Client: My target is a fungal YjgF-like protein: MSAISNHDYPGYEVLGNVFNISAAASFPPGCRIVATSGQIADNHSPQWGTHAEQFEKSLTNIQRSLAAASPHIKDPEELWAGVFNMTSFHVGKLTKEQQQQLASLARRFFGKNKPAWAAICVLALFPDEALVEVQVQAAYKEN

The starting design is a nanobody: QVQLQESGGGLVQPGGSLRLSCAASGTDANVDSMGWYRQAPGKERELVASILDDGSIKYAESVEGRFTISRDNVKNTLYLQMNSLKPEDTAMYYCRDYFLFSWGQGTQVTVSS

The two are predicted to dock like this:
Amino acid sequence: MSAISNHDYPGYEVLGNVFNISAAASFPPGCRIVATSGQIADNHSPQWGTHAEQFEKSLTNIQRSLAAASPHIKDPEELWAGVFNMTSFHVGKLTKEQQQQLASLARRFFGKNKPAWAAICVLALFPDEALVEVQVQAAYKEN
Amino acid sequence: QVQLQESGGGLVQPGGSLRLSCAASGTDANVDSMGWYRQAPGKERELVASILDDGSIKYAESVEGRFTISRDNVKNTLYLQMNSLKPEDTAMYYCRDYFLFSWGQGTQVTVSS
Repeated sequence: MSAISNHDYPGYEVLGNVFNISAAASFPPGCRIVATSGQIADNHSPQWGTHAEQFEKSLTNIQRSLAAASPHIKDPEELWAGVFNMTSFHVGKLTKEQQQQLASLARRFFGKNKPAWAAICVLALFPDEALVEVQVQAAYKEN
Repeated sequence: QVQLQESGGGLVQPGGSLRLSCAASGTDANVDSMGWYRQAPGKERELVASILDDGSIKYAESVEGRFTISRDNVKNTLYLQMNSLKPEDTAMYYCRDYFLFSWGQGTQVTVSS
């Protein structure tokens, strides 16, 4: 069972369902907290891909990062269920289609979980090929 | 960007009906995740009805059973059928595109004897 509780204030639920996010997320004391570095679409391929492809690759590298910090957790769904906060950085303004693609891709990784999420448009990322960078924070029950 | 234009408001007697339309135009225009909001003088905008890309629909309790939200994806138009109108429904009605956080300019609905 995930330690994460998700909360909406009245009226936020519609936006939360559009983007699969919650207005806030909390967890009880005593959880082990995992923070990832920012992950970009670097996967040892010279092909960085489109904005949507880079977002998916960044989430795949997030999953690898979470797994490395919690080797006893074998199920990717359990790894993602502990994520309570995601920040994503995107080069330039996003079209409506790109925003819809982000929501759809995030839903594939999070499933029914609704993290707190801020998506921020920036002038540039490092290196120049990076269109997307993602970092998350997760909390897991320590037992 | 996307432009939203509401129409169909007007003056109507209590018990009457109106159908509001919101036409979406511009680059990437669609009506996949949309809502109707209203604002009476001196009050904040409040949700009236929403329809999302997965087809889910939500109504404010005060309008449920009287109002129906729908859309036409070919015409990129959002609708609000308002039946059994009450004086309390008097407000400026706005459509909203949730992905773009955008609003139309509004259409006035006035329910008065």

How does it sit on the target?

Consultant: Against a mostly helical patch. Numbering sequentially along each chain, the binder's CDR3 aromatics Tyr98, Phe99 and Phe101 cover the target's Val14, Leu15, Val18 and Phe19, with Ser50 and Leu52 of CDR2 alongside. Target Lys96 meets the binder's Asn30 through hydrogen bonds, Asp97 through a salt bridge and Leu100 through packing. All structures and outcomes here are predicted rather than measured.

Client: What does Asn30→Gln in CDR1 do?

Consultant: Predicted binding is about the same, so the parent sequence stays. Glutamine keeps the backbone hydrogen bond to target Lys96 but loses asparagine's other hydrogen bond and packing there. Binder Asp28 also stops sitting near the like-charged target Glu97, which may compensate.

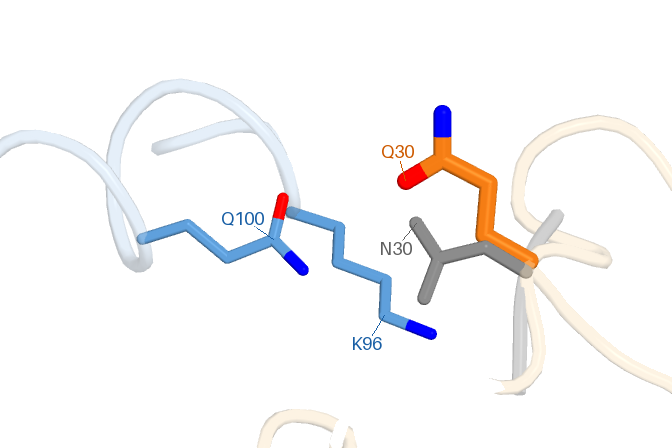
Asn30→Gln, with the old side chain gray, the new one orange, and target Lys96 and Gln100 blue. These views use one predicted model apiece and draw its polar contacts as dashes; the text goes by what most predictions agree on, which may be fewer bonds.

Client: And Asp28→Ser in the same loop?

Consultant: It ties in silico and is not kept. Serine removes the charge conflict with target Glu97 but finds no lasting contact, while binder Ser33 settles against target Val18. Relieving the repulsion alone seems insufficient.

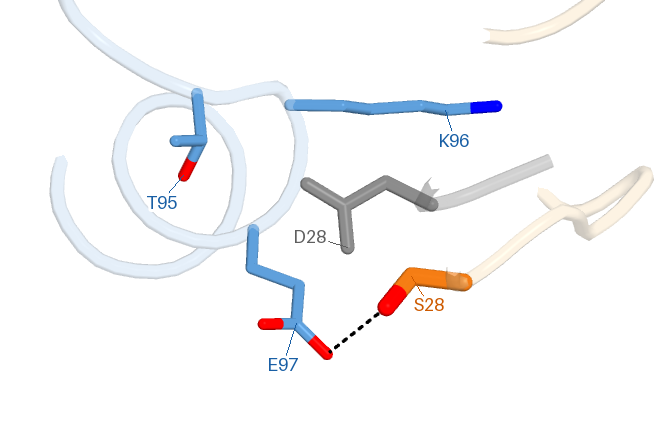
Asp28→Ser beside target Thr95, Lys96 and Glu97.

Client: What about Asp28→Glu?

Consultant: Predicted binding is stronger, and this becomes the parent sequence. Where aspartate sat near target Glu97, glutamate lies against target Lys96 and hydrogen-bonds to its backbone. The charge is unchanged, so the reach of one extra methylene probably makes the difference.

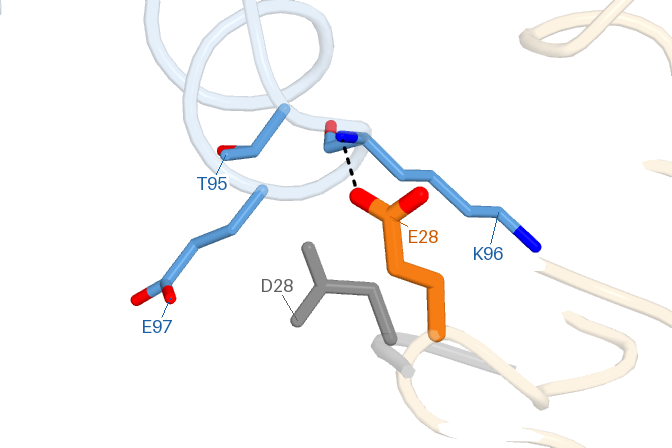
Asp28→Glu beside target Thr95, Lys96 and Glu97.

Client: How does Asp97→Leu in CDR3 fare?

Consultant: It underperforms in silico and is dropped. Leucine cannot form the salt bridge and only grazes target Lys96, which also loses a hydrogen bond from binder Asn30. Among other shifts, binder Asp32 pairs with that lysine instead, apparently an inadequate replacement.

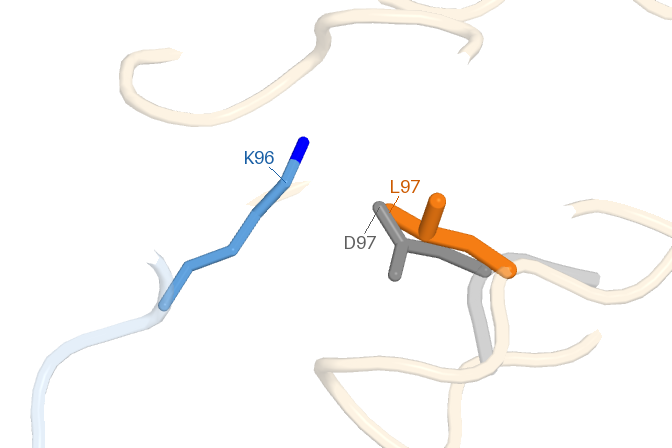
Asp97→Leu with target Lys96.

Client: Next is Ser50→Arg in CDR2.

Consultant: That is predicted to diminish binding sharply, so serine stays. It rests against target Val14, whereas the arginine variant cannot be placed reliably. A long, charged side chain plausibly fits poorly against this hydrophobic spot.

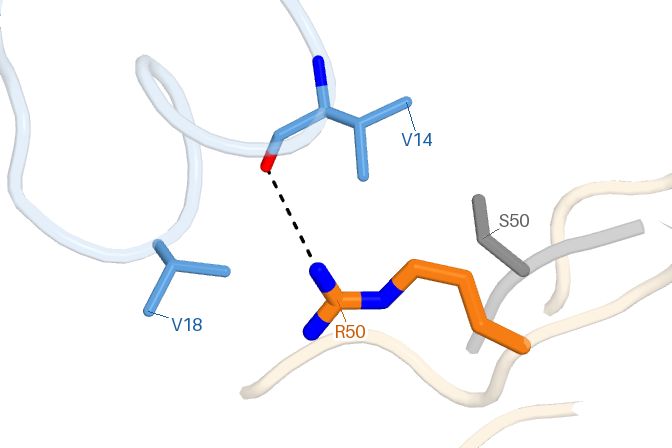
Ser50→Arg with target Val14 and Val18.

Client: What happens with Leu100→Asn in CDR3?

Consultant: Predicted binding is much weaker, and the parent sequence stands. Leucine lies against target Lys96, whose side chain is largely hydrocarbon below its charged tip. Short, polar asparagine may cover that poorly, though there is no dependable model of the complex to inspect.

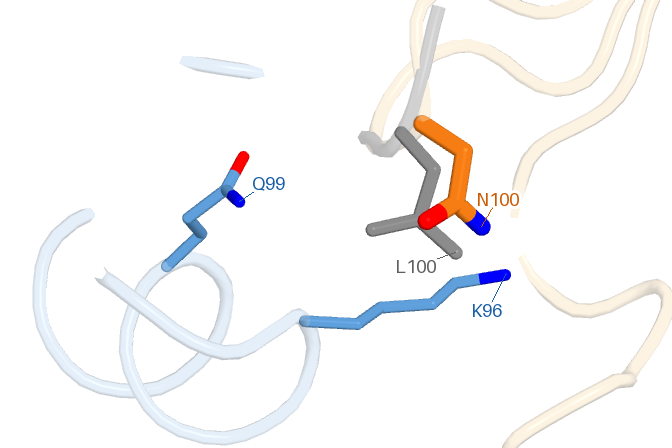
Leu100→Asn near target Lys96 and Gln99.

Client: And Leu100→Gln?

Consultant: It is expected to hurt, so leucine remains. Glutamine still touches target Lys96, and binder Glu28 even gains a hydrogen bond to the backbone of target Glu97. The contacts don't explain the loss, but a polar amide may be a poorer packing partner than leucine.

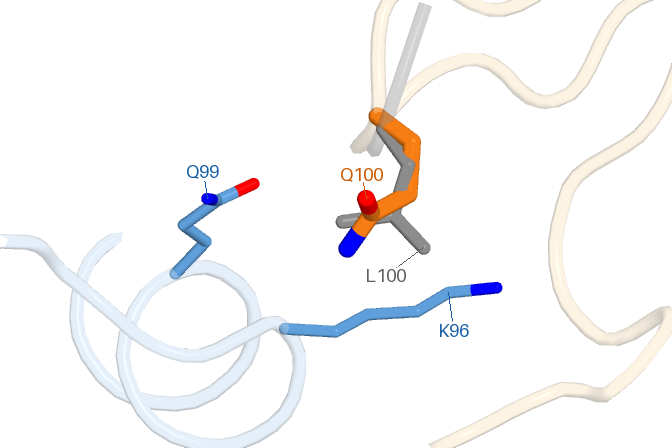
Leu100→Gln near target Lys96 and Gln99.

Client: What does the round with Asp97→Ser show?

Consultant: It underperforms badly in silico and is set aside. Serine is short and neutral, so it cannot supply the salt bridge to target Lys96, and no convincing arrangement of the two proteins emerges.

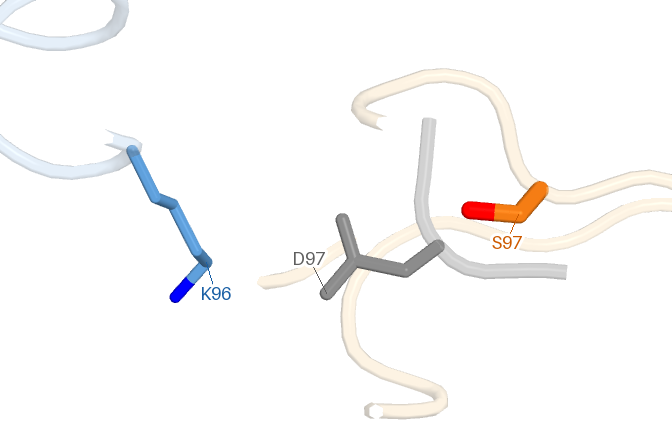
Asp97→Ser with target Lys96.

Client: How about Leu100→Arg?

Consultant: This substitution is expected to hurt greatly and is not adopted. The binder's placement becomes uncertain. Arginine puts a positive charge where leucine leaned on target Lys96, so repulsion may add to the loss of hydrophobic contact.

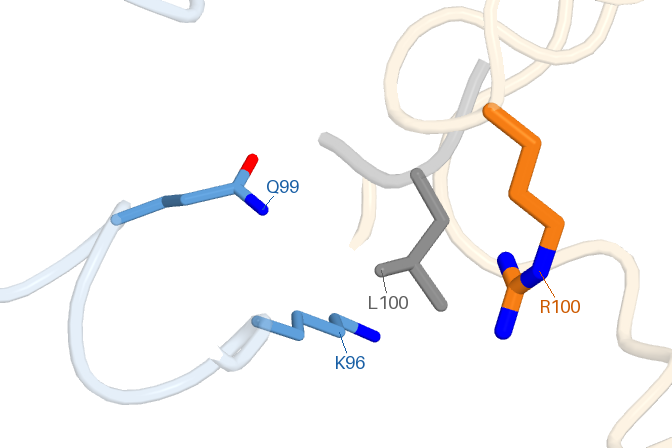
Leu100→Arg near target Lys96 and Gln99.

Client: And Leu100→His?

Consultant: Predicted binding is far weaker, with no trustworthy placement, so leucine stays. A rigid, polar ring presumably cannot reproduce its fit against target Lys96. All these replacements are more polar than leucine, which suggests the position needs a nonpolar surface.

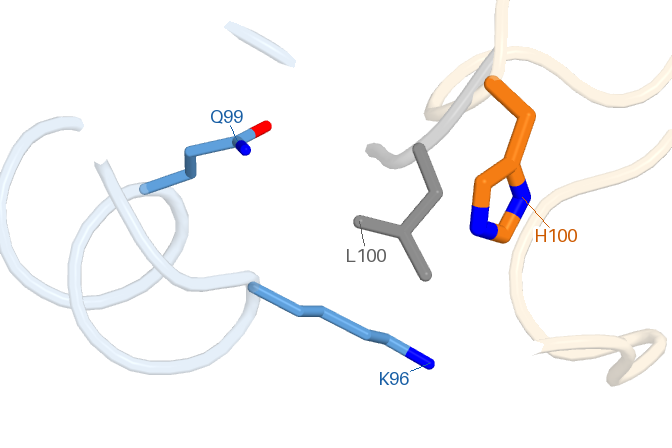
Leu100→His near target Lys96 and Gln99.

Client: What comes of Asp97→Asn?

Consultant: It is predicted to diminish binding severely, and aspartate is retained. Asparagine has nearly the same shape without the charge, yet the complex no longer models with confidence. Together with leucine and serine, this points to the salt bridge with target Lys96 as what matters.

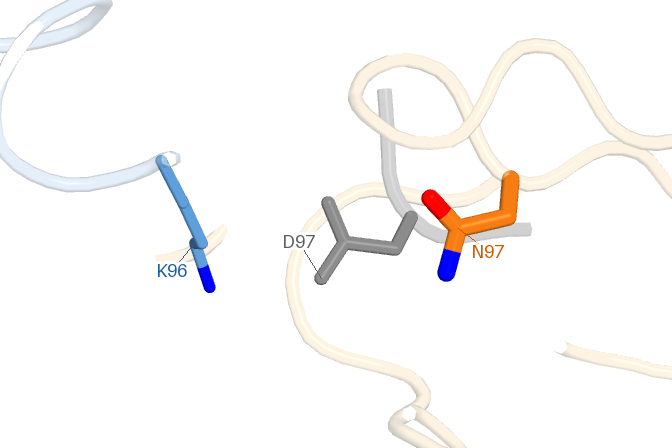
Asp97→Asn with target Lys96.

Client: What about Phe99→Trp in CDR3?

Consultant: It outperforms the parent sequence in silico and is carried forward. Tryptophan touches the same target residues as phenylalanine: Val18, Phe19, Lys96, Gln99, Gln100 and Ala103. Its larger ring probably fills that space more completely. Binder Ser33 also meets target Val18, although that contact appears in earlier rounds without a gain.

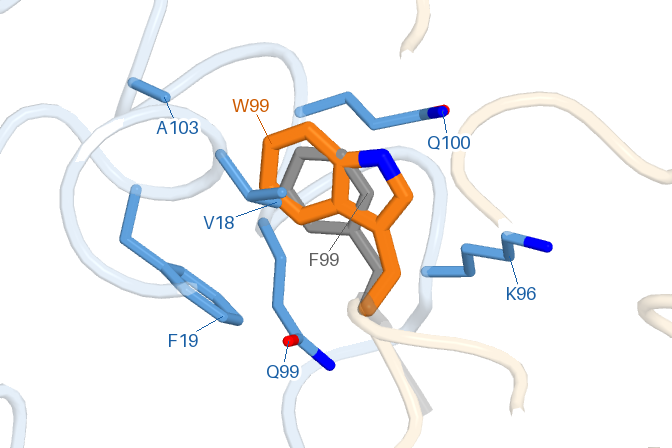
Phe99→Trp among target Val18, Phe19, Lys96, Gln99, Gln100 and Ala103.

Client: And Ser33→Ala in CDR1?

Consultant: Predicted binding is essentially unchanged, so serine stays. Both small side chains rest on target Val18, suggesting that the hydroxyl contributes little.

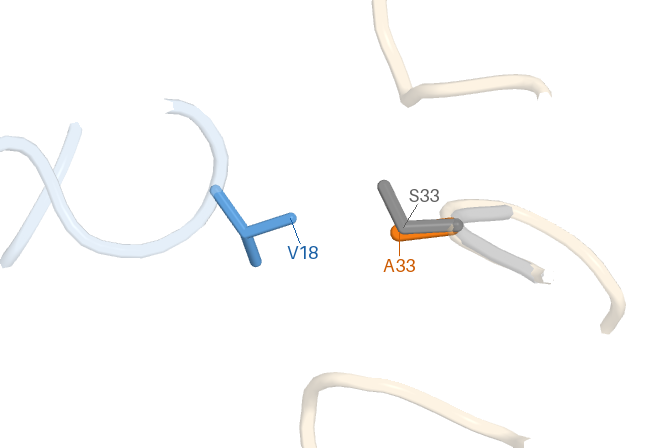
Ser33→Ala with target Val18.

Client: How does Asp53→Trp in CDR2 do?

Consultant: It is predicted to boost binding and joins the parent sequence. Aspartate hardly reaches target Gln100, while tryptophan hydrogen-bonds to the backbone of target Asn17 and lies against target Arg107. An indole suits both jobs, offering an NH donor and a broad face for arginine. Binder Glu28 and Asn30 also gain backbone hydrogen bonds to target Lys96, though binder Asp32 loses its hydrogen bond to target Gln100.

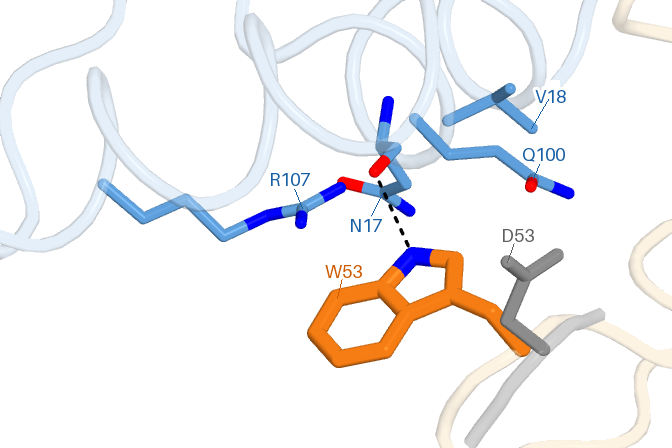
Asp53→Trp with target Asn17, Val18, Gln100 and Arg107.

Client: And Trp53→Val?

Consultant: Predicted binding is much weaker, so tryptophan is kept. Valine holds neither target Asn17 nor Arg107, and the backbone hydrogen bonds from binder Glu28 and Asn30 to target Lys96 disappear. Hydrophobicity alone seems insufficient without the indole's reach and donor.

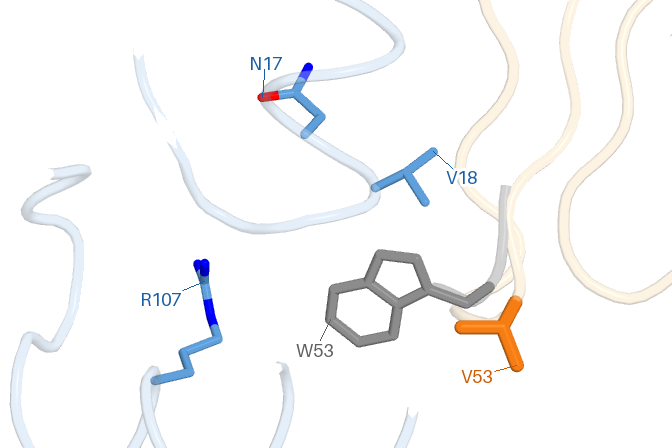
Trp53→Val with target Asn17, Val18 and Arg107.

Client: Which design comes out best overall?

Consultant: The one carrying Asp28→Glu, Asp53→Trp and Phe99→Trp. It far outperforms the starting design in silico, with moderate confidence in the modelled interface. Its sequence is: QVQLQESGGGLVQPGGSLRLSCAASGTEANVDSMGWYRQAPGKERELVASILWDGSIKYAESVEGRFTISRDNVKNTLYLQMNSLKPEDTAMYYCRDYWLFSWGQGTQVTVSS

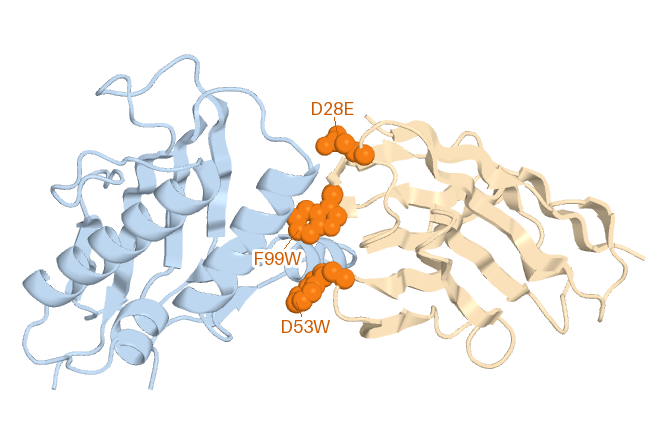
The final complex, with the target pale blue, the binder pale orange and the side chains that differ from the start as orange spheres.

Client: So what does this target want from a binder?

Consultant: The predictions favor surrounding target Lys96 with a negative charge at binder position 97, nonpolar leucine at 100 and glutamate at 28, long enough to reach the lysine's backbone. They favor aromatic cover from binder positions 98, 99 and 101 over target Val14, Leu15, Val18 and Phe19, with tryptophan preferred at 99. Another tryptophan at 53 extends the interface to target Asn17 and Arg107. Binder positions 30 and 33 tolerate the conservative substitutions tried. What the predictions disfavor in the binder is a neutral residue at 97, a polar or positive one at 100, bulky arginine at 50, and shrinking the tryptophan at 53 to valine.